Student: The target is Holliday junction resolvase from an uncultured archaeon: MNKIDIQRKRNDIRRLFKHSSGIHVNCIRINTGNTEEHERAKFDLCWRLQKLGHHFITEAEFEKGGRADLVNLDLGKCYEIVKSEGKKSIQLKQTKYPLPIEVFEI

The starting minibinder is: QKKEFSEEEIKRLMKRFLKAIVETLPGPAIIEVNGDITVEIDLRPHSAQAILEVIRSAIRIGRYYRRLRDDDDDDDDDDDQ

The two are predicted to dock like this:
């Protein structure tokens, strides 16, 4: 896949999100309402994506509604960080999200 | 001098503390307050330790902010009793 096609795919995925979310590419947004453990896990994932050369956004709100912890703009998938109690909410989110969800349990 | 501040004063104070913390990072950071406080950090080549320290500090400050925001000692919840 050439550079133009890669950037086109990234832009297509970004268009799924509200403008206020999609402009903060390759930045981690720390939500102080979450636990330190949650935000550290989110940072670890962002750091891995940066090492892979993937682009990402965090705390990303879809145009159609719903908010993802982390979105991989190269692969077109979401990462959701949950405690074991949160697994049922992921099933509901998957029915609403236009991208597949990968779950990271902490 | 009053020991408790208004919610608006508390928000301004917390933004000042967070700004001081994020200024230890090379590169820009953005602070937003939308119910909770959010800190945005650019992950360009920086020390992972420096970013993790900012994360820990931001969570601590956010916890302190929520305690002050939700504290009704200023309204004297013992006032009526």
């Amino acid at each position: 896949m050439n550079k133009i096609d890669i950037q086109r795919k990234r832009n297509d995925i970004r268009r799924l999100f509200k403008h206020s979310s999609g402009i903060h590419v390759n930045c981690i947004r720390i939500n102080t309402g979450n636990t330190e453990e949650h935000e550290r896990a989110k940072f670890d994932l962002c750091w891995r994506l940066q090492k892979l050369g993937h682009h990402f956004i965090t705390e990303a709100e879809f145009e159609k509604g719903g908010r993802a912890d982390l979105v991989n703009l190269d692969l077109g998938k979401c990462y959701e960080i949950v405690k074991s109690e949160g697994k049922k909410s992921i099933q509901l989110k998957q029915t609403k999200y236009p991208l597949p969800i990968e779950v990271f349990e902490i | 001098q009053k020991k408790e501040f208004s919610e608006e004063e508390i928000k301004r104070l917390m933004k000042r503390f967070l700004k001081a913390i994020v200024e230890t990072l090379p590169g820009p950071a953005i602070i937003e307050v939308n119910g909770d406080i959010t800190v945005e950090i650019d992950l360009r080549p920086h020390s992972a330790q420096a970013i993790l320290e900012v994360i820990r500090s931001a969570i601590r400050i956010g916890r302190y902010y929520r305690r002050l925001r939700d504290d009704d000692d200023d309204d004297d919840d013992d006032d009526d009793q």

All structures and outcomes here are computational predictions, not measurements.

What happens if we mutate the binder's arginine 56 to valine and isoleucine 59 to arginine?

Tutor: That gives a large predicted loss. Arg56 originally forms a salt bridge with target Glu36, and Ile59 rests against target Thr32, Glu36 and Glu39. The mutant has no reliable placement, so its contacts are unknown.

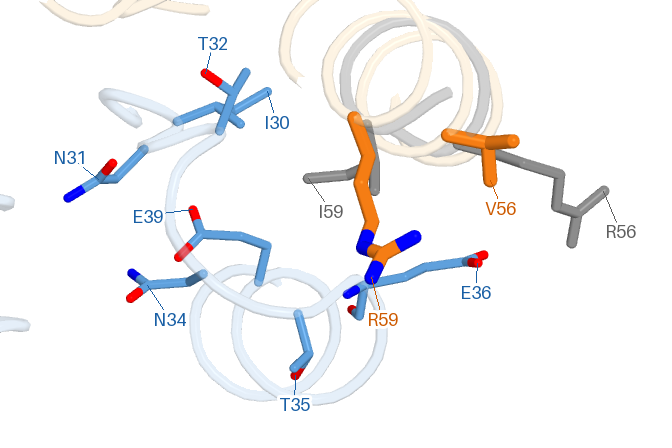
Isoleucine 59 to arginine and arginine 56 to valine near target Glu36 and Glu39, with old side chains gray, new ones orange and target residues blue. Only one of the repeated predictions is pictured each time, with dashes for its possible hydrogen bonds; only those that persist from model to model count as bonds in the text.

Student: What about aspartate 36 to glutamate with isoleucine 59 to aspartate?

Tutor: This design outperforms the start in silico and becomes the current lead. Binder residue 36 still touches target Gly33. Asp59 hydrogen-bonds to the backbone of target Glu36, and binder Thr38 gains a hydrogen bond to target Asn31. These may offset the like charges of Asp59 and target Glu36, and the salt bridges lost by binder Glu32 and Arg56.

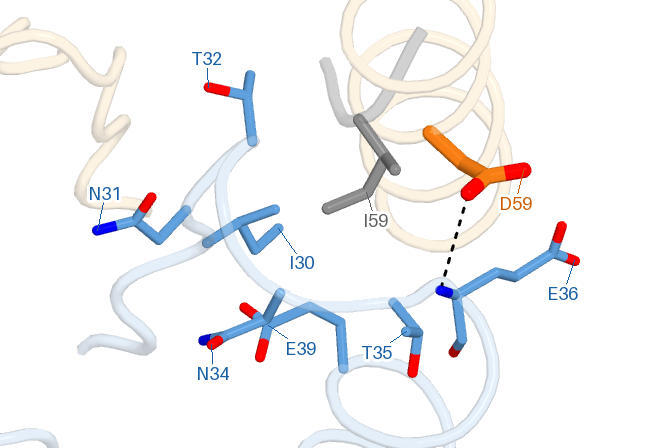
Isoleucine 59 to aspartate near target Thr32 and Glu36.

Student: On that lead, how about glutamate 36 to aspartate, valine 39 to methionine, leucine 52 to isoleucine and isoleucine 55 to methionine?

Tutor: Computed binding drops sharply, leaving no dependable pose. In the lead, Leu52 and Ile55 cover target Arg40 and Phe43, a fit that may depend on shape as well as hydrophobicity.

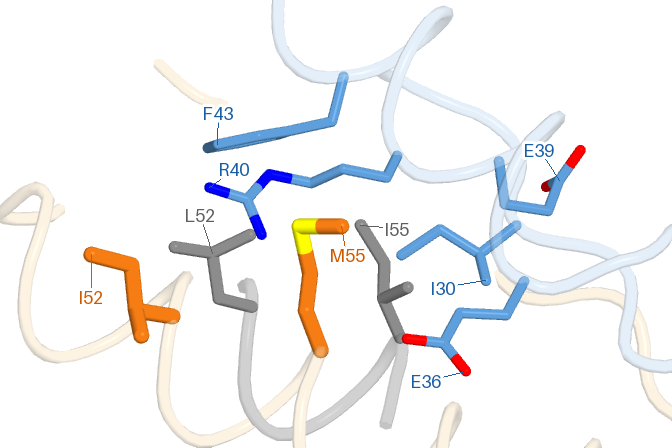
Isoleucine 55 to methionine and leucine 52 to isoleucine near target Phe43.

Student: Isoleucine 37 to valine and alanine 48 to isoleucine?

Tutor: The pair underperforms badly in silico, and its position is unresolved. Ile37 bonds to target Thr32 through its backbone, which valine could also do. Ala48 sits against target Phe43 and Trp47, where isoleucine may be too bulky.

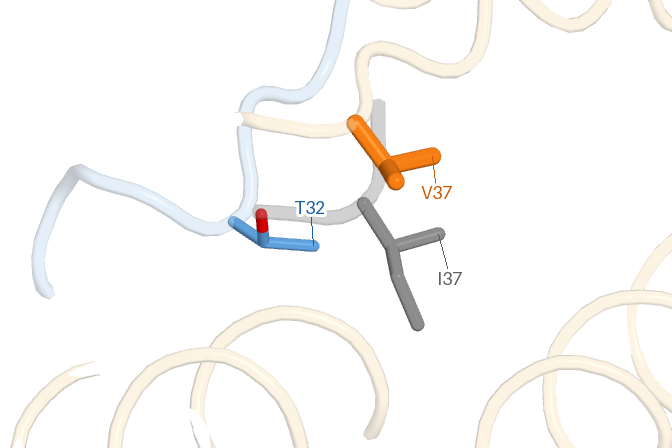
Isoleucine 37 to valine beside target Thr32.

Student: Arginine 44 to glutamine, serine 47 to threonine, isoleucine 55 to glutamate and isoleucine 61 to phenylalanine?

Tutor: Expected affinity falls steeply, with no credible complex. Ile55 nestles against target Ile30 and Phe43, where burying a charge is probably costly.

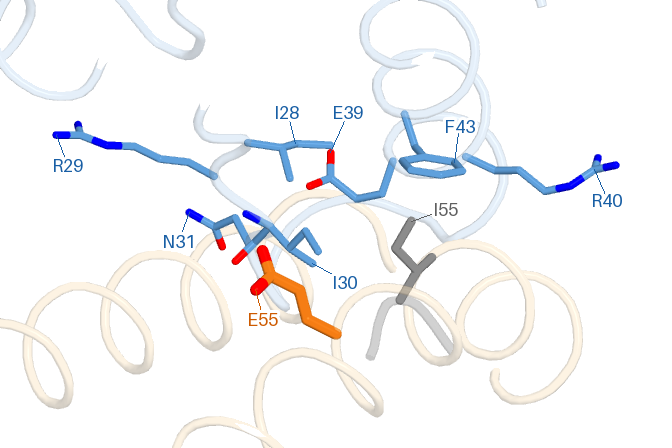
Isoleucine 55 to glutamate, overlaid on the lead's pose, near target Ile30 and Phe43.

Student: How do glutamate 40 to lysine and alanine 48 to glutamate fare?

Tutor: They bring a heavy predicted loss and an uncertain pose. Lysine would replace Glu40's salt bridge to target Arg29 with repulsion, while Glu48 would put a charge against the target's aromatic rings.

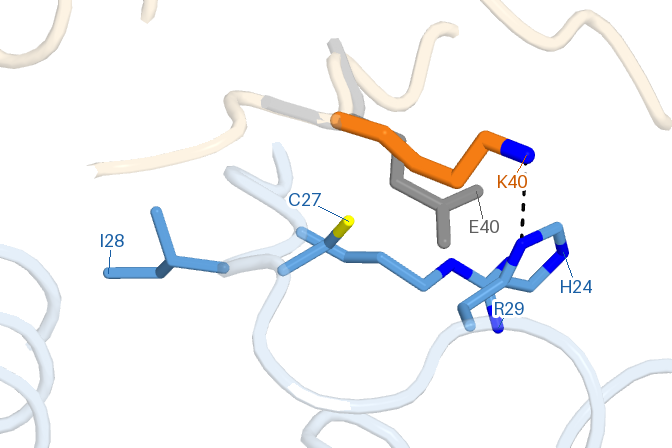
Glutamate 40 to lysine near target His24 and Arg29.

Student: Valine 39 to isoleucine, isoleucine 41 to valine, aspartate 42 to glutamate and leucine 43 to histidine?

Tutor: Computed binding plunges, and no clear arrangement emerges. The lead's Val39 and Ile41 pair backbones with a target strand, and Leu43 tucks among target Ile28, Phe43, Cys46 and Phe56. Polar histidine may suit that greasy patch poorly.

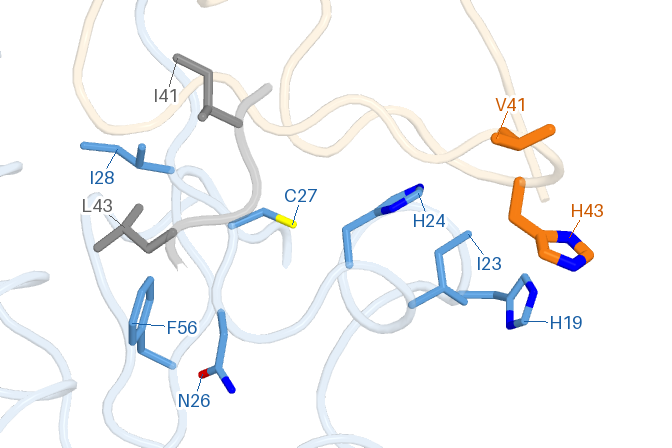
Leucine 43 to histidine and isoleucine 41 to valine, overlaid on the lead's pose, near target Ile28 and Phe56.

Student: Glutamate 40 to aspartate, isoleucine 41 to proline, serine 47 to arginine and isoleucine 51 to valine?

Tutor: These are expected to reduce affinity greatly, and the binder cannot be placed reliably. Ile41 shares backbone hydrogen bonding with target Ile28. Proline lacks the amide hydrogen, so it could disrupt that pairing.

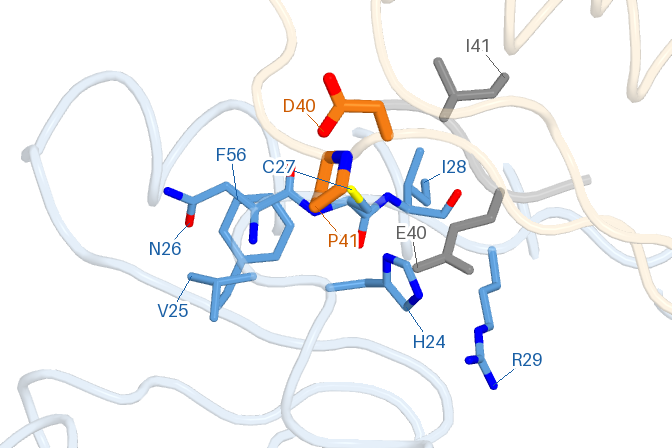
Glutamate 40 to aspartate and isoleucine 41 to proline, overlaid on the lead's pose, near target Ile28 and Arg29.

Student: Isoleucine 37 to phenylalanine, arginine 44 to glutamine, leucine 52 to alanine and alanine 58 to isoleucine?

Tutor: The predicted loss is large, without a trustworthy pose. Alanine would give up much of Leu52's contact with target Arg40 and Phe43, while the two enlarged residues might crowd target Thr32.

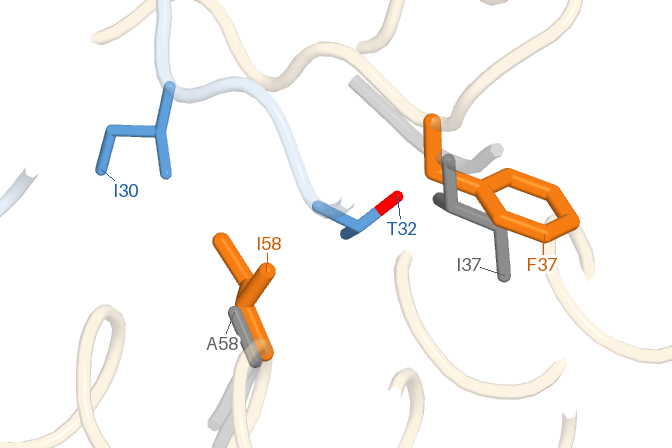
Isoleucine 37 to phenylalanine and alanine 58 to isoleucine near target Ile30 and Thr32.

Student: And arginine 44 to methionine with isoleucine 55 to valine?

Tutor: This underperforms severely in silico, with no settled placement. Arg44 only grazes the target, whereas Ile55 reaches both its strand and its helix. Shortening Ile55 is the likelier cause, though it is not isolated here.

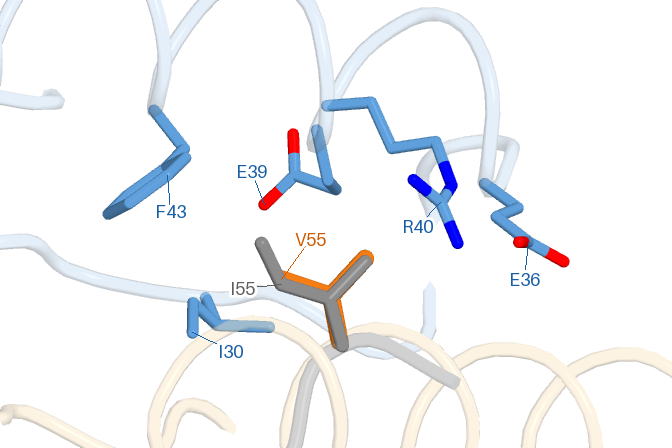
Isoleucine 55 to valine near target Ile30 and Phe43.

Student: Isoleucine 37 to aspartate, glutamate 40 to leucine, isoleucine 51 to threonine and aspartate 59 to asparagine?

Tutor: Computed binding goes far down. Asp37 keeps the backbone bonds to target Thr32, and Asn59 shifts its hydrogen bond to the backbone of target Asn34. Leu40 touches target Arg29 but loses the salt bridge, and Thr51 offers target Phe43 a more polar surface. Those costs may outweigh new salt bridges elsewhere.

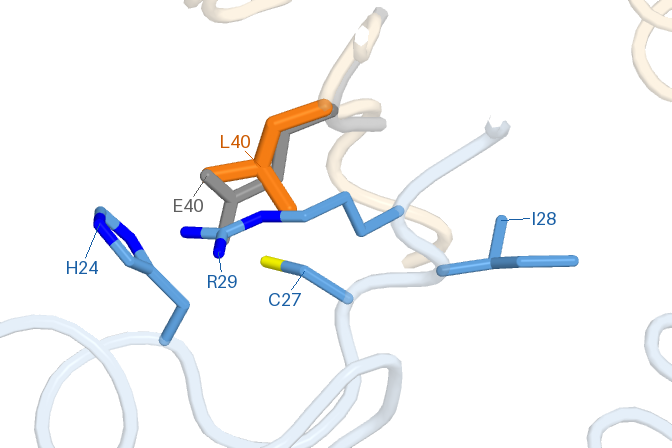
Glutamate 40 to leucine near target His24 and Arg29.

Student: Glutamate 36 to arginine, isoleucine 37 to phenylalanine, valine 39 to serine and arginine 56 to glutamine?

Tutor: Affinity is expected to fall substantially, and the pose is indeterminate. Ile37 and Val39 pair with target Thr32 and Ile30. Losing their beta-branched side chains may destabilize the binder's strand.

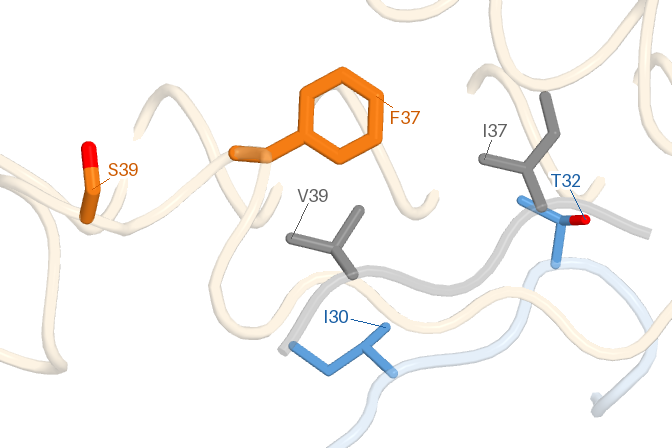
Isoleucine 37 to phenylalanine and valine 39 to serine, overlaid on the lead's pose, near target Ile30 and Thr32.

Student: Lysine 2 to arginine, glutamate 36 to glutamine, threonine 38 to isoleucine and alanine 58 to valine?

Tutor: A large predicted gain makes this the current lead. Ile38 trades threonine's hydrogen bond to target Asn31 for packing and still touches target Arg29. Val58 reaches target Ile30 as well as Thr32, which alanine already contacts. Gln36 leaves target Gly33 and only brushes Asn31, while Arg2 makes no lasting contact. Better nonpolar packing is a plausible reason, but no single mutation can take the credit.

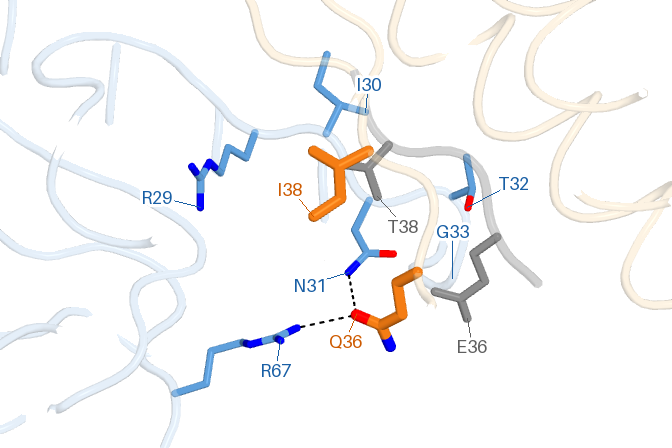
Threonine 38 to isoleucine and glutamate 36 to glutamine near target Arg29, Asn31 and Gly33.

Student: From there, glutamine 36 to asparagine and histidine 46 to asparagine?

Tutor: Computed binding goes down. Both positions only skim the target before and after, so their contacts explain little. Elsewhere, binder Met14 and Ile41 lose packing while Val54 gains some.

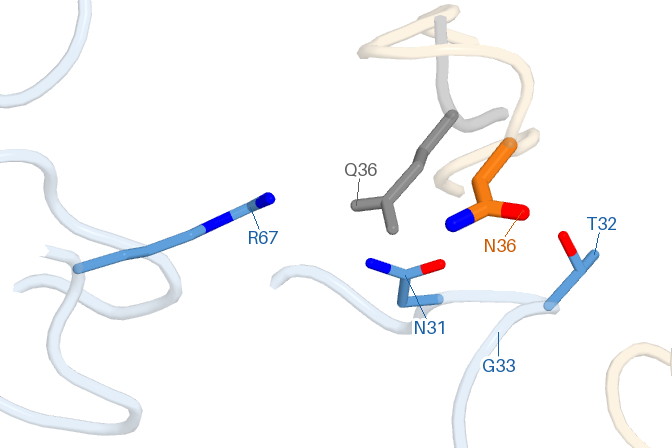
Glutamine 36 to asparagine near target Asn31 and Gly33.

Student: Isoleucine 41 to glycine and aspartate 59 to tyrosine?

Tutor: The design greatly underperforms in silico and lacks a convincing pose. Glycine removes the side chain touching target Ile30 and may loosen the strand. Tyrosine may not reproduce Asp59's hydrogen bond to target Glu36.

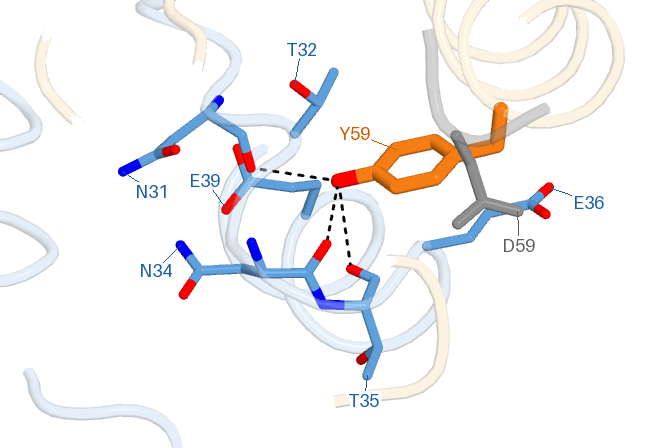
Aspartate 59 to tyrosine near target Glu36.

Student: Glutamate 40 to lysine, arginine 44 to phenylalanine, leucine 52 to isoleucine and arginine 66 to histidine?

Tutor: A steep predicted loss follows, with the placement in doubt. Lys40 again cannot form a salt bridge with target Arg29, and histidine may be too short for Arg66's hydrogen bond to the backbone of target Thr32.

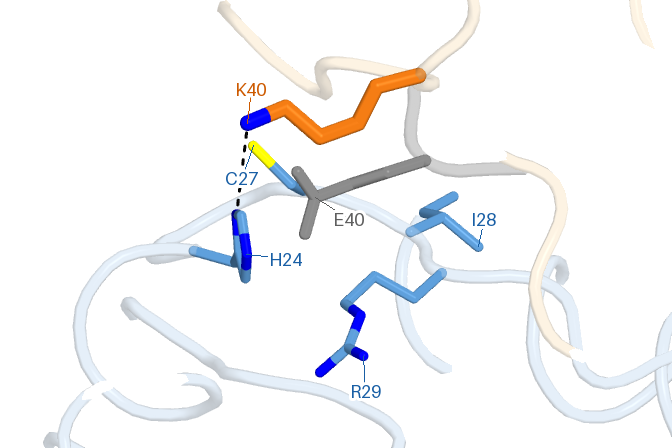
Glutamate 40 to lysine beside target Cys27 and Arg29.

Student: Isoleucine 38 to glutamate, valine 39 to methionine, alanine 48 to methionine and aspartate 59 to arginine?

Tutor: They are expected to reduce affinity sharply, and no reliable complex shows why. Glutamate may sacrifice Ile38's packing against target Arg29 and Asn31, and Met48 may crowd target Phe43 and Trp47.

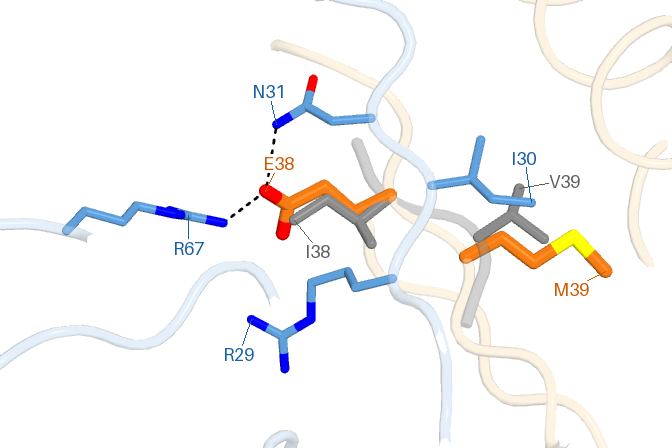
Isoleucine 38 to glutamate and valine 39 to methionine near target Arg29, Ile30 and Asn31.

Student: Which design is best overall?

Tutor: The current lead, which far outperforms the start in silico. It carries lysine 2 to arginine, aspartate 36 to glutamine, threonine 38 to isoleucine, alanine 58 to valine and isoleucine 59 to aspartate: QRKEFSEEEIKRLMKRFLKAIVETLPGPAIIEVNGQIIVEIDLRPHSAQAILEVIRSVDRIGRYYRRLRDDDDDDDDDDDQ

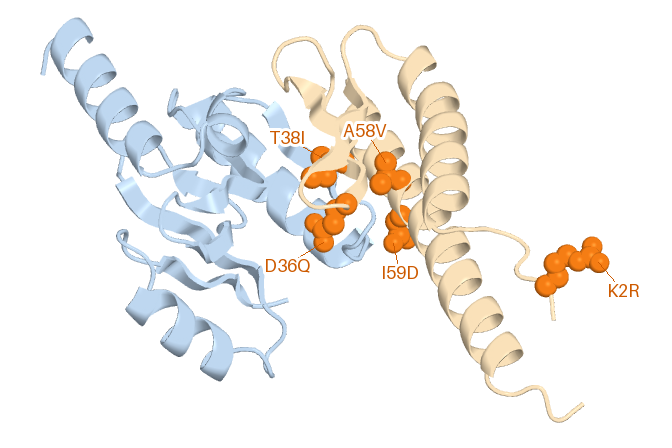
The final complex, with the target pale blue, the binder pale orange and side chains that differ from the start as orange spheres.

Student: What does this target want from a binder?

Tutor: The predictions favor a strand whose beta-branched Ile37, Val39 and Ile41 pair with the backbone of target Thr32, Ile30 and Ile28, with acidic Glu40 and nonpolar Ile38 facing target Arg29. Binder Leu43, a small Ala48, Ile51, Leu52, Ile55 and Val58 cover the hydrophobic surface around target Phe43 and Ile30, while binder Asp59 and Arg66 hydrogen-bond to the target's backbone.

They disfavor designs that remove the acid at position 40, put proline or glycine at 41, add polarity to the hydrophobic face, enlarge Ala48, or reshape Leu52 or Ile55. Because the mutations come in groups, each of these preferences remains an inference.